Mutating a minibinder against a Micromonospora DUF664 protein

The target is a DUF664 domain-containing protein from Micromonospora.

Target sequence: MSLRTYAADEREMLLVFLQRQRDQVVCGVADFPEDARRVATPNGLTVPRLVCHLRDVERCWLRRWFAGEKDLAAFGLDTDDLGVPPTPDRVPLPELVEAYVAESRRCDEVVAAHGLDDVAANGRHTLRWILHHLVAETARHLGHLDLLREAAAGGPADGPVDGGATVITPAPAVRPRTGASPR

Starting minibinder: MEELLEEIKEVVEEYVESGDRDAIFGKIAEIQRLLQENAPEDEKEREEYRELIKEVREFMAENLMDFF

Computed backbone of the complex, before any changes:
């Protein structure tokens, strides 16, 4: 008995793997506690910033750089508000997840209209390359999400007592002085 | 507005020169904070500010592709 549906060719395999990782992002965030939203890696990755980033990665690669769409809000700098973009830090996680899912569906429309050997508007990448990249990028951040979920479940490990972020795996220690937080 | 745009471009360039891919999250947060801190209250100035934000997004799109 097959435990899962196989994609028959490279295109279908890429789409299946990408969608599985998207689903894992959604599931991993769905039960993430809002009171842990400030748990961060040493370089400032939080669950809200991760979800916003993954939306922007798909939007920028498939719509801006591949399809050549202009004036897309990205980098957390949406323009439909009063010109003052809300940061993901202040957006409820369900809303960030809804935006991510909506973007993935819009990006699927772009992918459906093109072949793997079509060259991006940037003149540098094929759709094939972009899809492999999105699979790799989403998988990498799922690893980060797993660590953030582990950190949130364990609580602060003798970390800051005044509500600061607690980091379990500070791989780069490039800002050793206490004033390194973003302003 | 020109000073703010230059400051933001320096943040992006510093990130690109660092080669530290995952530093992007802190740098984007820094850019967002700069834009929030300098948002004008006057509605006419807000229109110019939206054009600044479009310039920022275009500059980021031109310079951050290899890190996304």
């Amino acid at each position: 008995m097959s435990l899962r549906t196989y994609a028959a060719d490279e295109r279908e395999m890429l789409l299946v793997f990408l969608q599985r990782q998207r689903d894992q992002v959604v599931c991993g965030v769905a039960d993430f506690p809002e009171d842990a939203r400030r748990v961060a890696t040493p370089n400032g990755l939080t669950v809200p910033r991760l979800v916003c980033h993954l939306r922007d990665v798909e939007r920028c690669w498939l719509r801006r750089w591949f399809a050549g769409e202009k004036d897309l809000a990205a980098f957390g700098l949406d323009t439909d508000d009063l010109g003052v973009p809300p940061t993901p830090d202040r957006v409820p996680l369900p809303e960030l997840v809804e935006a991510y899912v909506a973007e993935s569906r819009r990006c699927d429309e772009v992918v459906a209209a093109h072949g793997l050997d079509d060259v991006a508007a940037n003149g540098r990448h094929t759709l094939r390359w972009i899809l492999h990249h999105l699979v790799a990028e989403t998988a990498r951040h799922l690893g980060h999400l797993d660590l953030l979920r582990e950190a949130a479940a364990g609580g602060p490990a003798d970390g800051p007592v005044d509500g600061g972020a607690t980091v379990i795996t500070p791989a780069p220690a490039v800002r050793p002085r206490t004033g390194a937080s973003p302003r | 507005m020109e000073e703010l745009l230059e400051e933001i471009k320096e943040v992006v360039e510093e990130y690109v020169e660092s080669g530290d891919r995952d530093a992007i999250f802190g740098k984007i947060a820094e850019i967002q904070r700069l834009l929030q801190e300098n948002a004008p209250e006057d509605e006419k100035e807000r229109e110019e500010y939206r054009e600044l934000i479009k310039e920022v997004r275009e500059f980021m799109a031109e310079n951050l592709m290899d890190f996304f």

All structures and outcomes here are computed predictions, and none has been checked by experiment.

The first mutant combines A29E, R57L, A61Y and M65L, and ranks far worse than the starting design. On the binder's third helix, Tyr61 reaches target Cys60, Trp65 and Ala74, but Leu57 lacks the arginine's hydrogen bond to the backbone of target Leu77, and Leu65 loses target Asn122. On the second helix, Glu29 pairs with target Arg49 while sitting near target Asp89, a like charge. The binder also moves, which makes blame hard to assign.

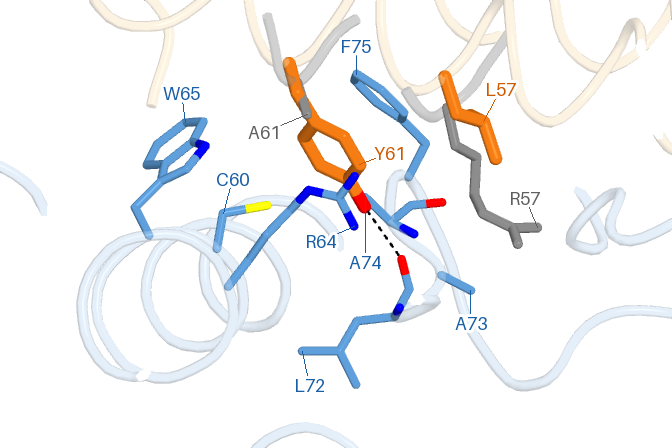
R57L and A61Y near target Cys60, Arg64, Trp65 and Phe75, with old side chains gray, new ones orange and target residues blue. Dashes in these pictures mark polar contacts in a single prediction; the text counts only contacts that most of the models share.

With Y49M, R57W and F68Y, predicted affinity falls sharply. The binder's terminal Phe68 lies against target His53, Asp56, Val57, Trp65 and Phe75, whereas the tyrosine, in a displaced binder, meets target Trp129 and His133. Trp57 trades the arginine's contacts for target Phe75, and Met49 finds no lasting partner. Leaving the site around target His53 is a plausible cost, though any of these mutations might drive the move.

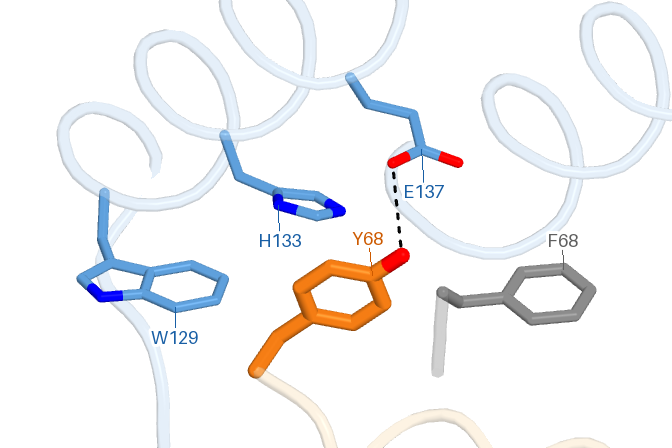
F68Y with target Trp129, His133 and Glu137, the old binder superposed on the new pose.

The mutant carrying I28F, R33E, M60Y and F68L comes out far behind in the prediction. Binder Glu33 gains a salt bridge to target Arg90, and Phe28 and Tyr60 both rest against target Phe75. The smaller Leu68, however, no longer reaches target His53 or Asp56, and binder Leu35 loses target Leu77. These losses may outweigh the additions.

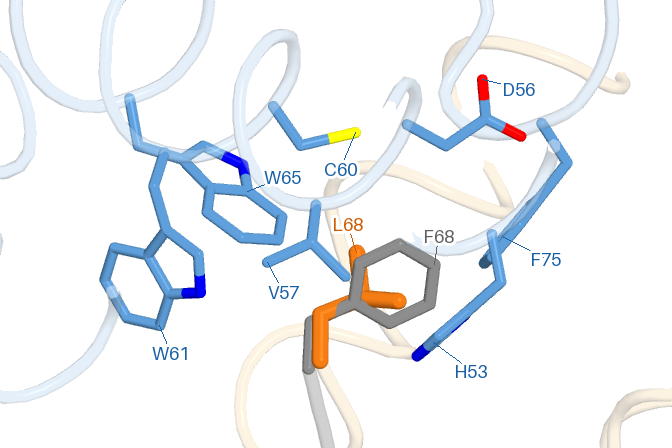
F68L among target His53, Asp56, Val57, Cys60 and Trp65.

R21K, R57A, M60L and F68L together underperform in silico. Binder Lys21 preserves the salt bridge to target Glu137, and Leu60 stays against target Phe75. The likelier costs are Ala57, too short to do more than graze the target loop around Leu77, and Leu68, which again gives up target His53 and Asp56.

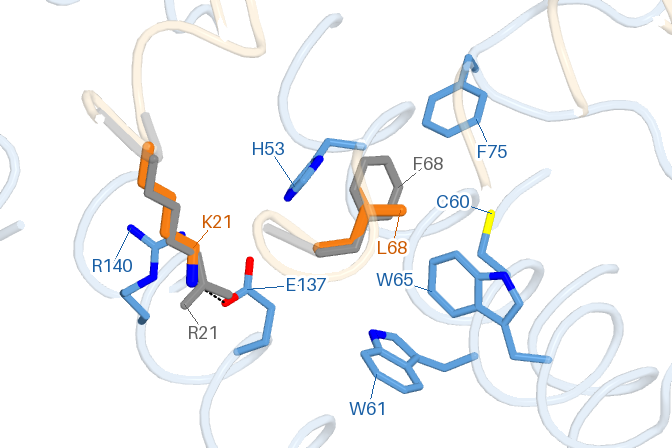
F68L and R21K with target His53, Trp65, Phe75, Glu137 and Arg140.

Predicted affinity decreases with Q32F, R33H and R57K. Binder Lys57 leaves target Ala73 and Leu77 for a salt bridge with target Asp78 and a hydrogen bond to the Gly83 backbone. Phe32 exchanges target Thr87 for Phe75 and Pro85, while His33 stays unengaged. Binder Leu35 and Leu64 lose target Leu77 and Phe75 respectively, so the new contacts may not repay the lost hydrophobic packing.

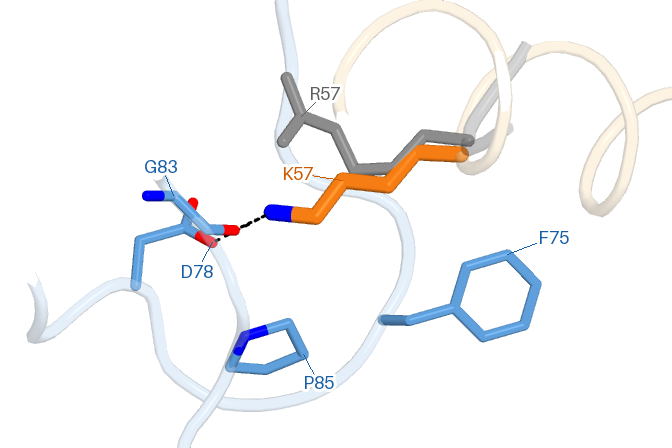
R57K with target Phe75, Asp78, Gly83 and Pro85, the old binder overlaid on the new pose.

A mutant with M60Y, A61L and M65G ranks far worse. Binder Met65 lies across target Trp61, Trp65 and Asn122, and glycine, with no side chain, leaves that surface largely bare and may loosen the helix. Leu61 gains target Trp65 but loses Phe75, which Tyr60 still touches. The salt bridge from binder Asp66 to target Arg124 also disappears.

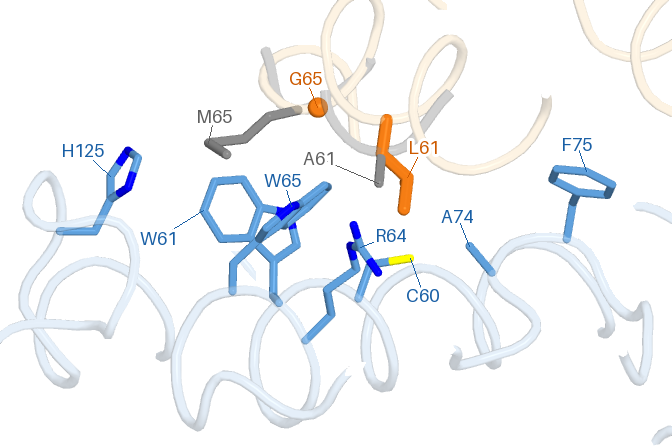
A61L and M65G beside target Trp61, Arg64, Trp65 and Phe75.

With Q36F, A61F and M65V, predicted affinity rises, and this mutant becomes the best design so far. Binder Ala61 touches only target Arg64 and Phe75, but the phenylalanine also reaches Cys60, Trp65 and Ala74, and its backbone hydrogen-bonds to target Trp65. Val65 keeps both target tryptophans covered, and Phe36 swaps a hydrogen bond for packing along target Gly83 and Val84. Filling the space at 61 is an appealing explanation, but size cannot be everything, since the earlier tyrosine mutant made similar contacts and fell behind.

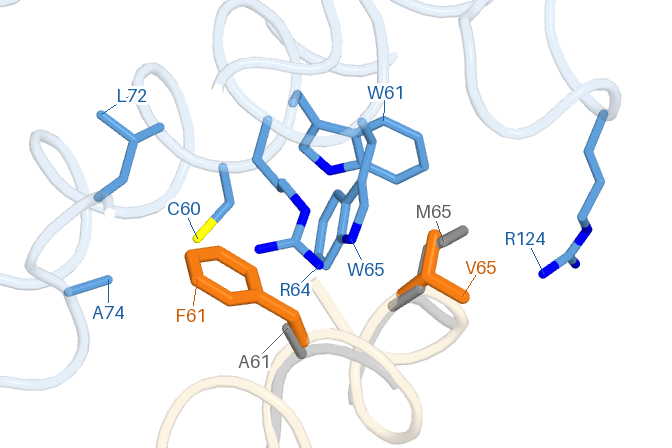
A61F and M65V with target Cys60, Trp61, Arg64, Trp65 and Ala74.

On this new background, F36E, V65K and F68L come out behind in the prediction. Binder Glu36 forms a salt bridge with target Arg90, but Lys65 loses target Trp61, and Leu68 surrenders target His53, Asp56, Val57 and Phe75. Thinner packing at the binder's C-terminal end is the probable cost.

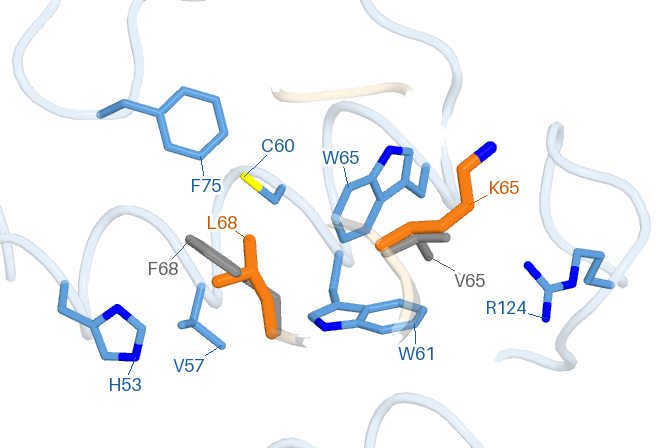
F68L and V65K near target His53, Val57, Trp61, Trp65 and Phe75.

Predicted affinity is essentially unchanged by F25N, F36E and R57I, so the best design so far stands. Binder Asn25 keeps target Leu45 and His53 but loses His141, and Glu36 again pairs with target Arg90. Ile57 replaces the arginine's hydrogen bond with nonpolar contact across target Phe75 and Leu77. Either each change is tolerated or their effects cancel.

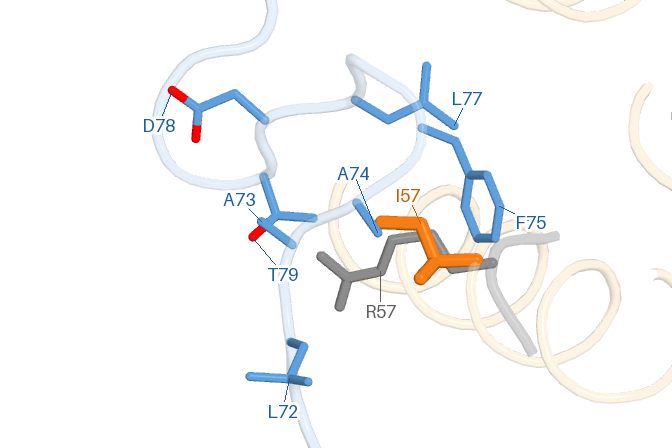
R57I beside the target loop containing Ala73, Phe75 and Leu77.

The combination of D22A, I24L, V65E and F68Y outperforms the best design so far in silico and takes its place. Binder Glu65 retains contact with target Trp61 and Trp65 while adding a hydrogen bond to Asn122 and a salt bridge to Arg124, chemistry that valine cannot offer. Tyr68 this time occupies much the same site as the phenylalanine. Ala22 gives up a salt bridge to target Arg140, and Leu24 remains peripheral. Glu65 looks the likeliest contributor, although it is not tested alone.

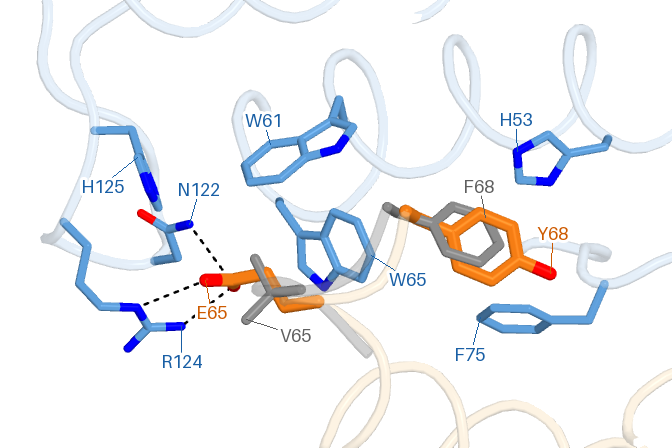
F68Y and V65E with target His53, Trp61, Trp65, Asn122 and Arg124.

Predicted affinity then falls steeply with L35F, E58D, L64N and E65K. Binder Lys65 puts a positive charge beside target Arg124, where the glutamate made a salt bridge, and loses target Trp61 and Asn122. Polar Asn64 only brushes target Phe75, which the leucine covered. Phe35 and Asp58 keep their predecessors' partners, so suspicion falls on positions 64 and 65.

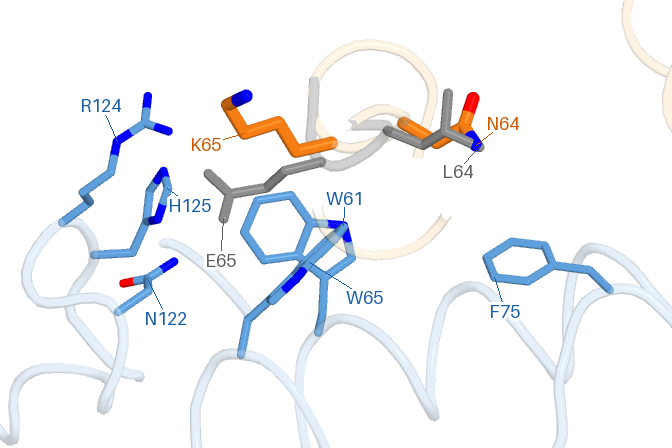
E65K and L64N near target Trp65, Phe75, Asn122 and Arg124.

The mutant with F36Q, E47K, R57L and Y68F ranks far worse. The binder settles differently, with Gln36 only skimming target Val84 and Leu57 hardly reaching the target loop around Phe75. Phe68 keeps most of the tyrosine's neighbors but loses target His53, and Lys47 makes no stable contact. Binder Leu35 and Ala39 also let go of target Leu77 and Val84, suggesting a broad loosening along that loop.

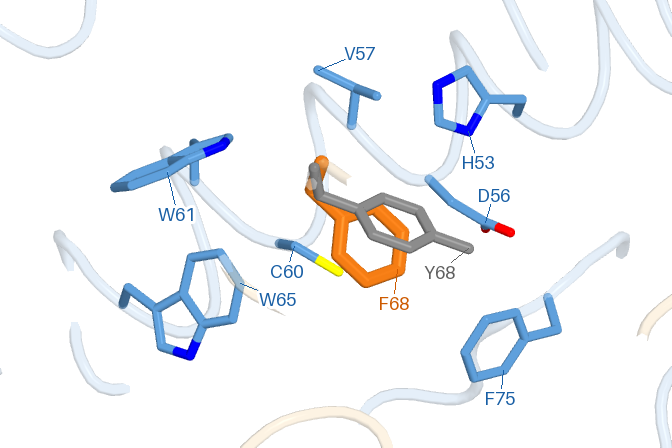
Y68F among target His53, Asp56, Val57, Trp65 and Phe75.

Y49F, F61E and Y68L underperform by a wide margin in silico. Binder Glu61 makes a salt bridge with target Arg64 but abandons the ring's contacts with target Cys60, Trp65, Leu72, Ala74 and Phe75. Leu68 once more misses target His53 and Asp56, while Phe49 adds a contact with target Gly83. A charge pair seems a poor exchange for so much aromatic packing.

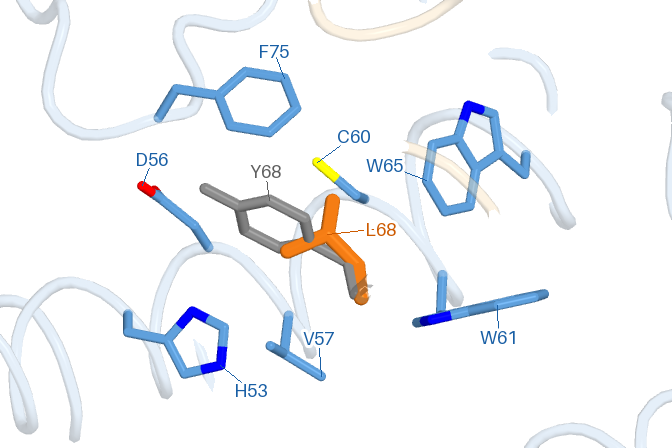
Y68L with target His53, Asp56, Val57, Cys60 and Trp65.

Predicted affinity increases with Y15L, D20N and R57L, making this the best design so far. Binder positions 15 and 20 have no persistent target contact before or after. Leu57 forgoes the arginine's hydrogen bond but lies along target Ala73, Ala74, Phe75 and Leu77, a nonpolar stretch suited to it. That may explain the gain, although indirect effects of the other mutations are possible. Both earlier R57L mutants moved on the target and fell far behind, so any benefit appears to depend on context.

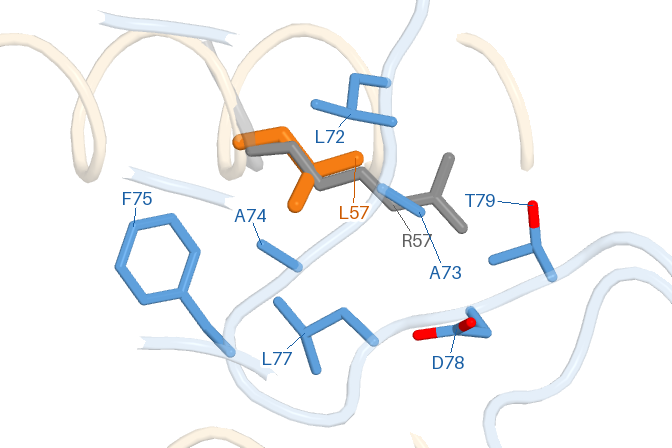
R57L against target Ala73, Ala74, Phe75 and Leu77.

With L24F, Q32L and R50W, the mutant comes out far behind in the prediction. The binder cannot be placed reliably, so its new contacts are unknown. Leucine cannot reproduce the side-chain hydrogen bonding of binder Gln32, which was bonded to the backbone of target Phe75. Positions 24 and 50 were only marginally engaged, and the contacts do not reveal which mutation matters.

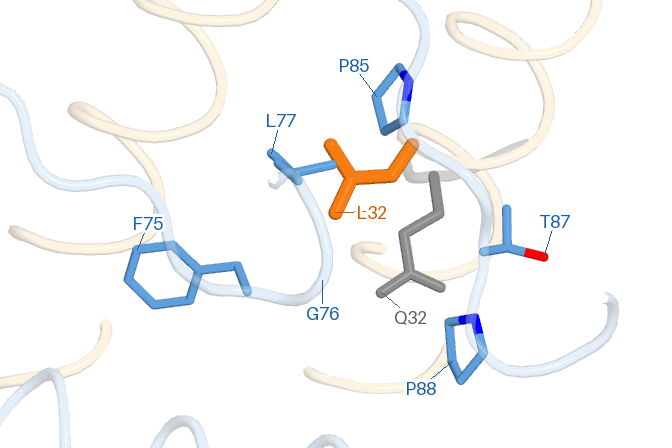
Q32L near target Phe75, Thr87 and Pro88, the mutant superposed on the earlier design's pose.

I31A, Q32M, F61V and E65R bring a large decrease in predicted affinity. Binder Met32 loses the glutamine's hold on target Phe75, Thr87 and Pro88, and the smaller Val61 loses target Cys60, Trp65 and Leu72. Arg65 still covers the target tryptophans but faces the like charge of target Arg124. Position 31 stays out of contact. The binder is displaced, perhaps because several supports weaken together.

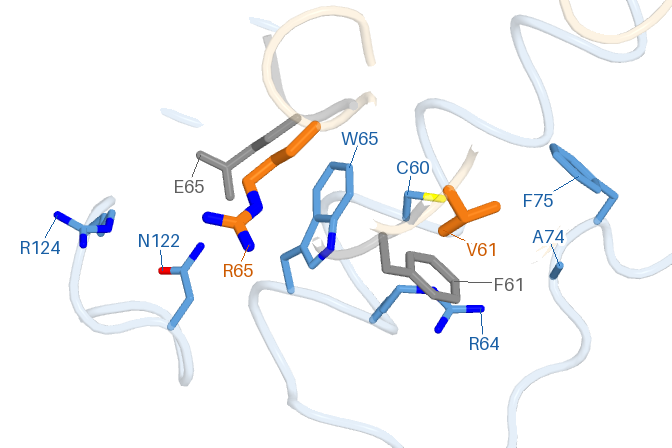
F61V and E65R with target Cys60, Trp65, Phe75, Asn122 and Arg124.

The mutant combining R21K, Q32E, L52A and F61A ranks worse. Binder Ala61 retains target Arg64 and Phe75 but probably leaves much of the ring's space empty. Lys21 fails here to keep the salt bridge to target Glu137, and Glu32 trades the glutamine's contacts for a salt bridge with target Arg49. Position 52 has no regular target partner in either form.

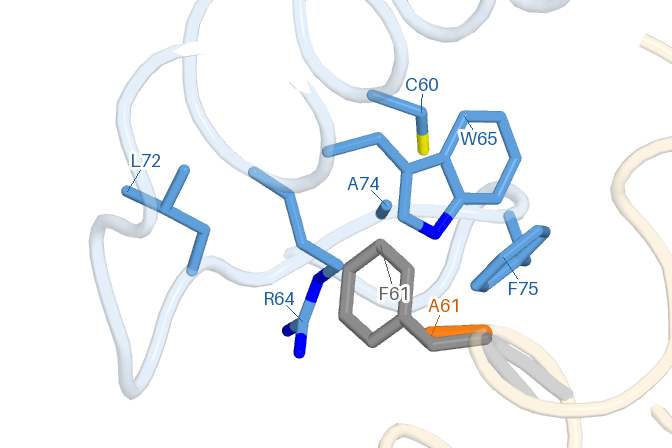
F61A among target Cys60, Arg64, Trp65, Leu72, Ala74 and Phe75.

For R46I, R50F and L64K, predicted affinity falls a long way, and the modelled complex is too uncertain to read. Binder Arg46 and Arg50 only grazed the target near Leu82, whereas Leu64 rested against target Phe75. A charge beside that ring could be unfavorable, as could replacing helix arginines with hydrophobic residues, but the contacts cannot settle it.

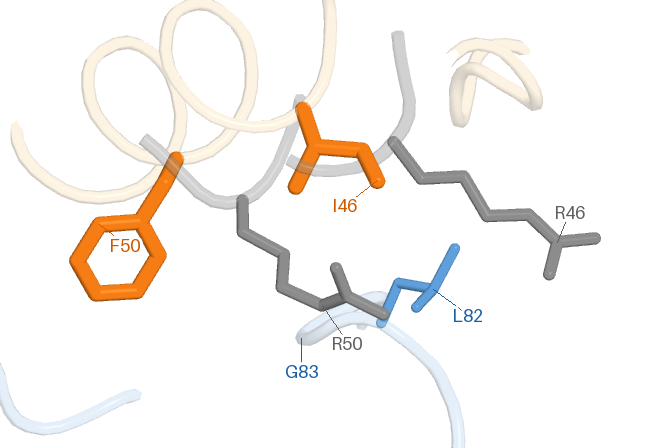
R50F and R46I near target Leu82 and Gly83.

The best design overall is the mutant that added Y15L, D20N and R57L, and it also carries D22A, I24L, Q36F, A61F, F68Y and glutamate in place of Met65. It ranks far better than the starting design, and its interface is predicted with confidence.

Final sequence: MEELLEEIKEVVEELVESGNRAALFGKIAEIQRLLFENAPEDEKEREEYRELIKEVLEFMFENLEDFY

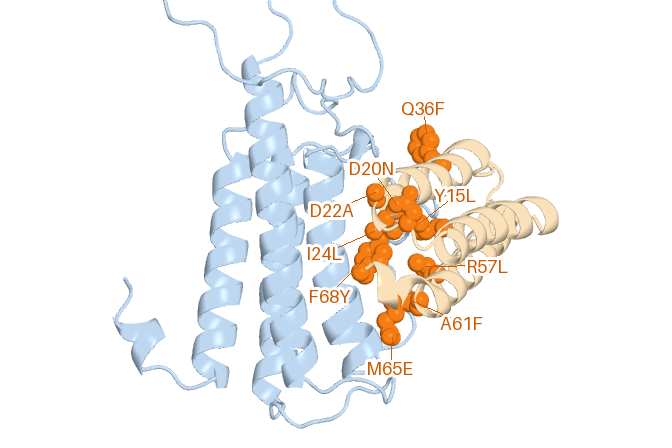
The whole final complex, with the target pale blue, the binder pale orange and side chains that differ from the start as orange spheres.

The predictions favor a binder that covers target Trp65, Phe75 and Leu77 with hydrophobic side chains, though mutations always came in groups and each preference is an inference. Phenylalanine at binder position 61 fills the space among target Cys60, Arg64, Trp65 and Phe75. An aromatic ring at 68, either phenylalanine or tyrosine, reaches target His53 and Asp56. Binder Leu57, Met60 and Leu64 surround target Phe75, with Leu57 useful only where it can lie along the loop, while Leu35 and Phe36 extend the packing to target Leu77 and Val84.

Around this core, the predictions favor glutamate at binder position 65, facing target Asn122 and Arg124, and glutamine at 32, bonded to the target Phe75 backbone. Binder Arg21 and Glu58 supply salt bridges to target Glu137 and Arg64. They disfavor leucine at 68, small or acidic residues in place of Phe61, glycine or a positive charge at 65, and polar residues at 64. Large hydrophobic residues at 50 also warrant caution, and extra salt bridges seem not to make up for lost core packing.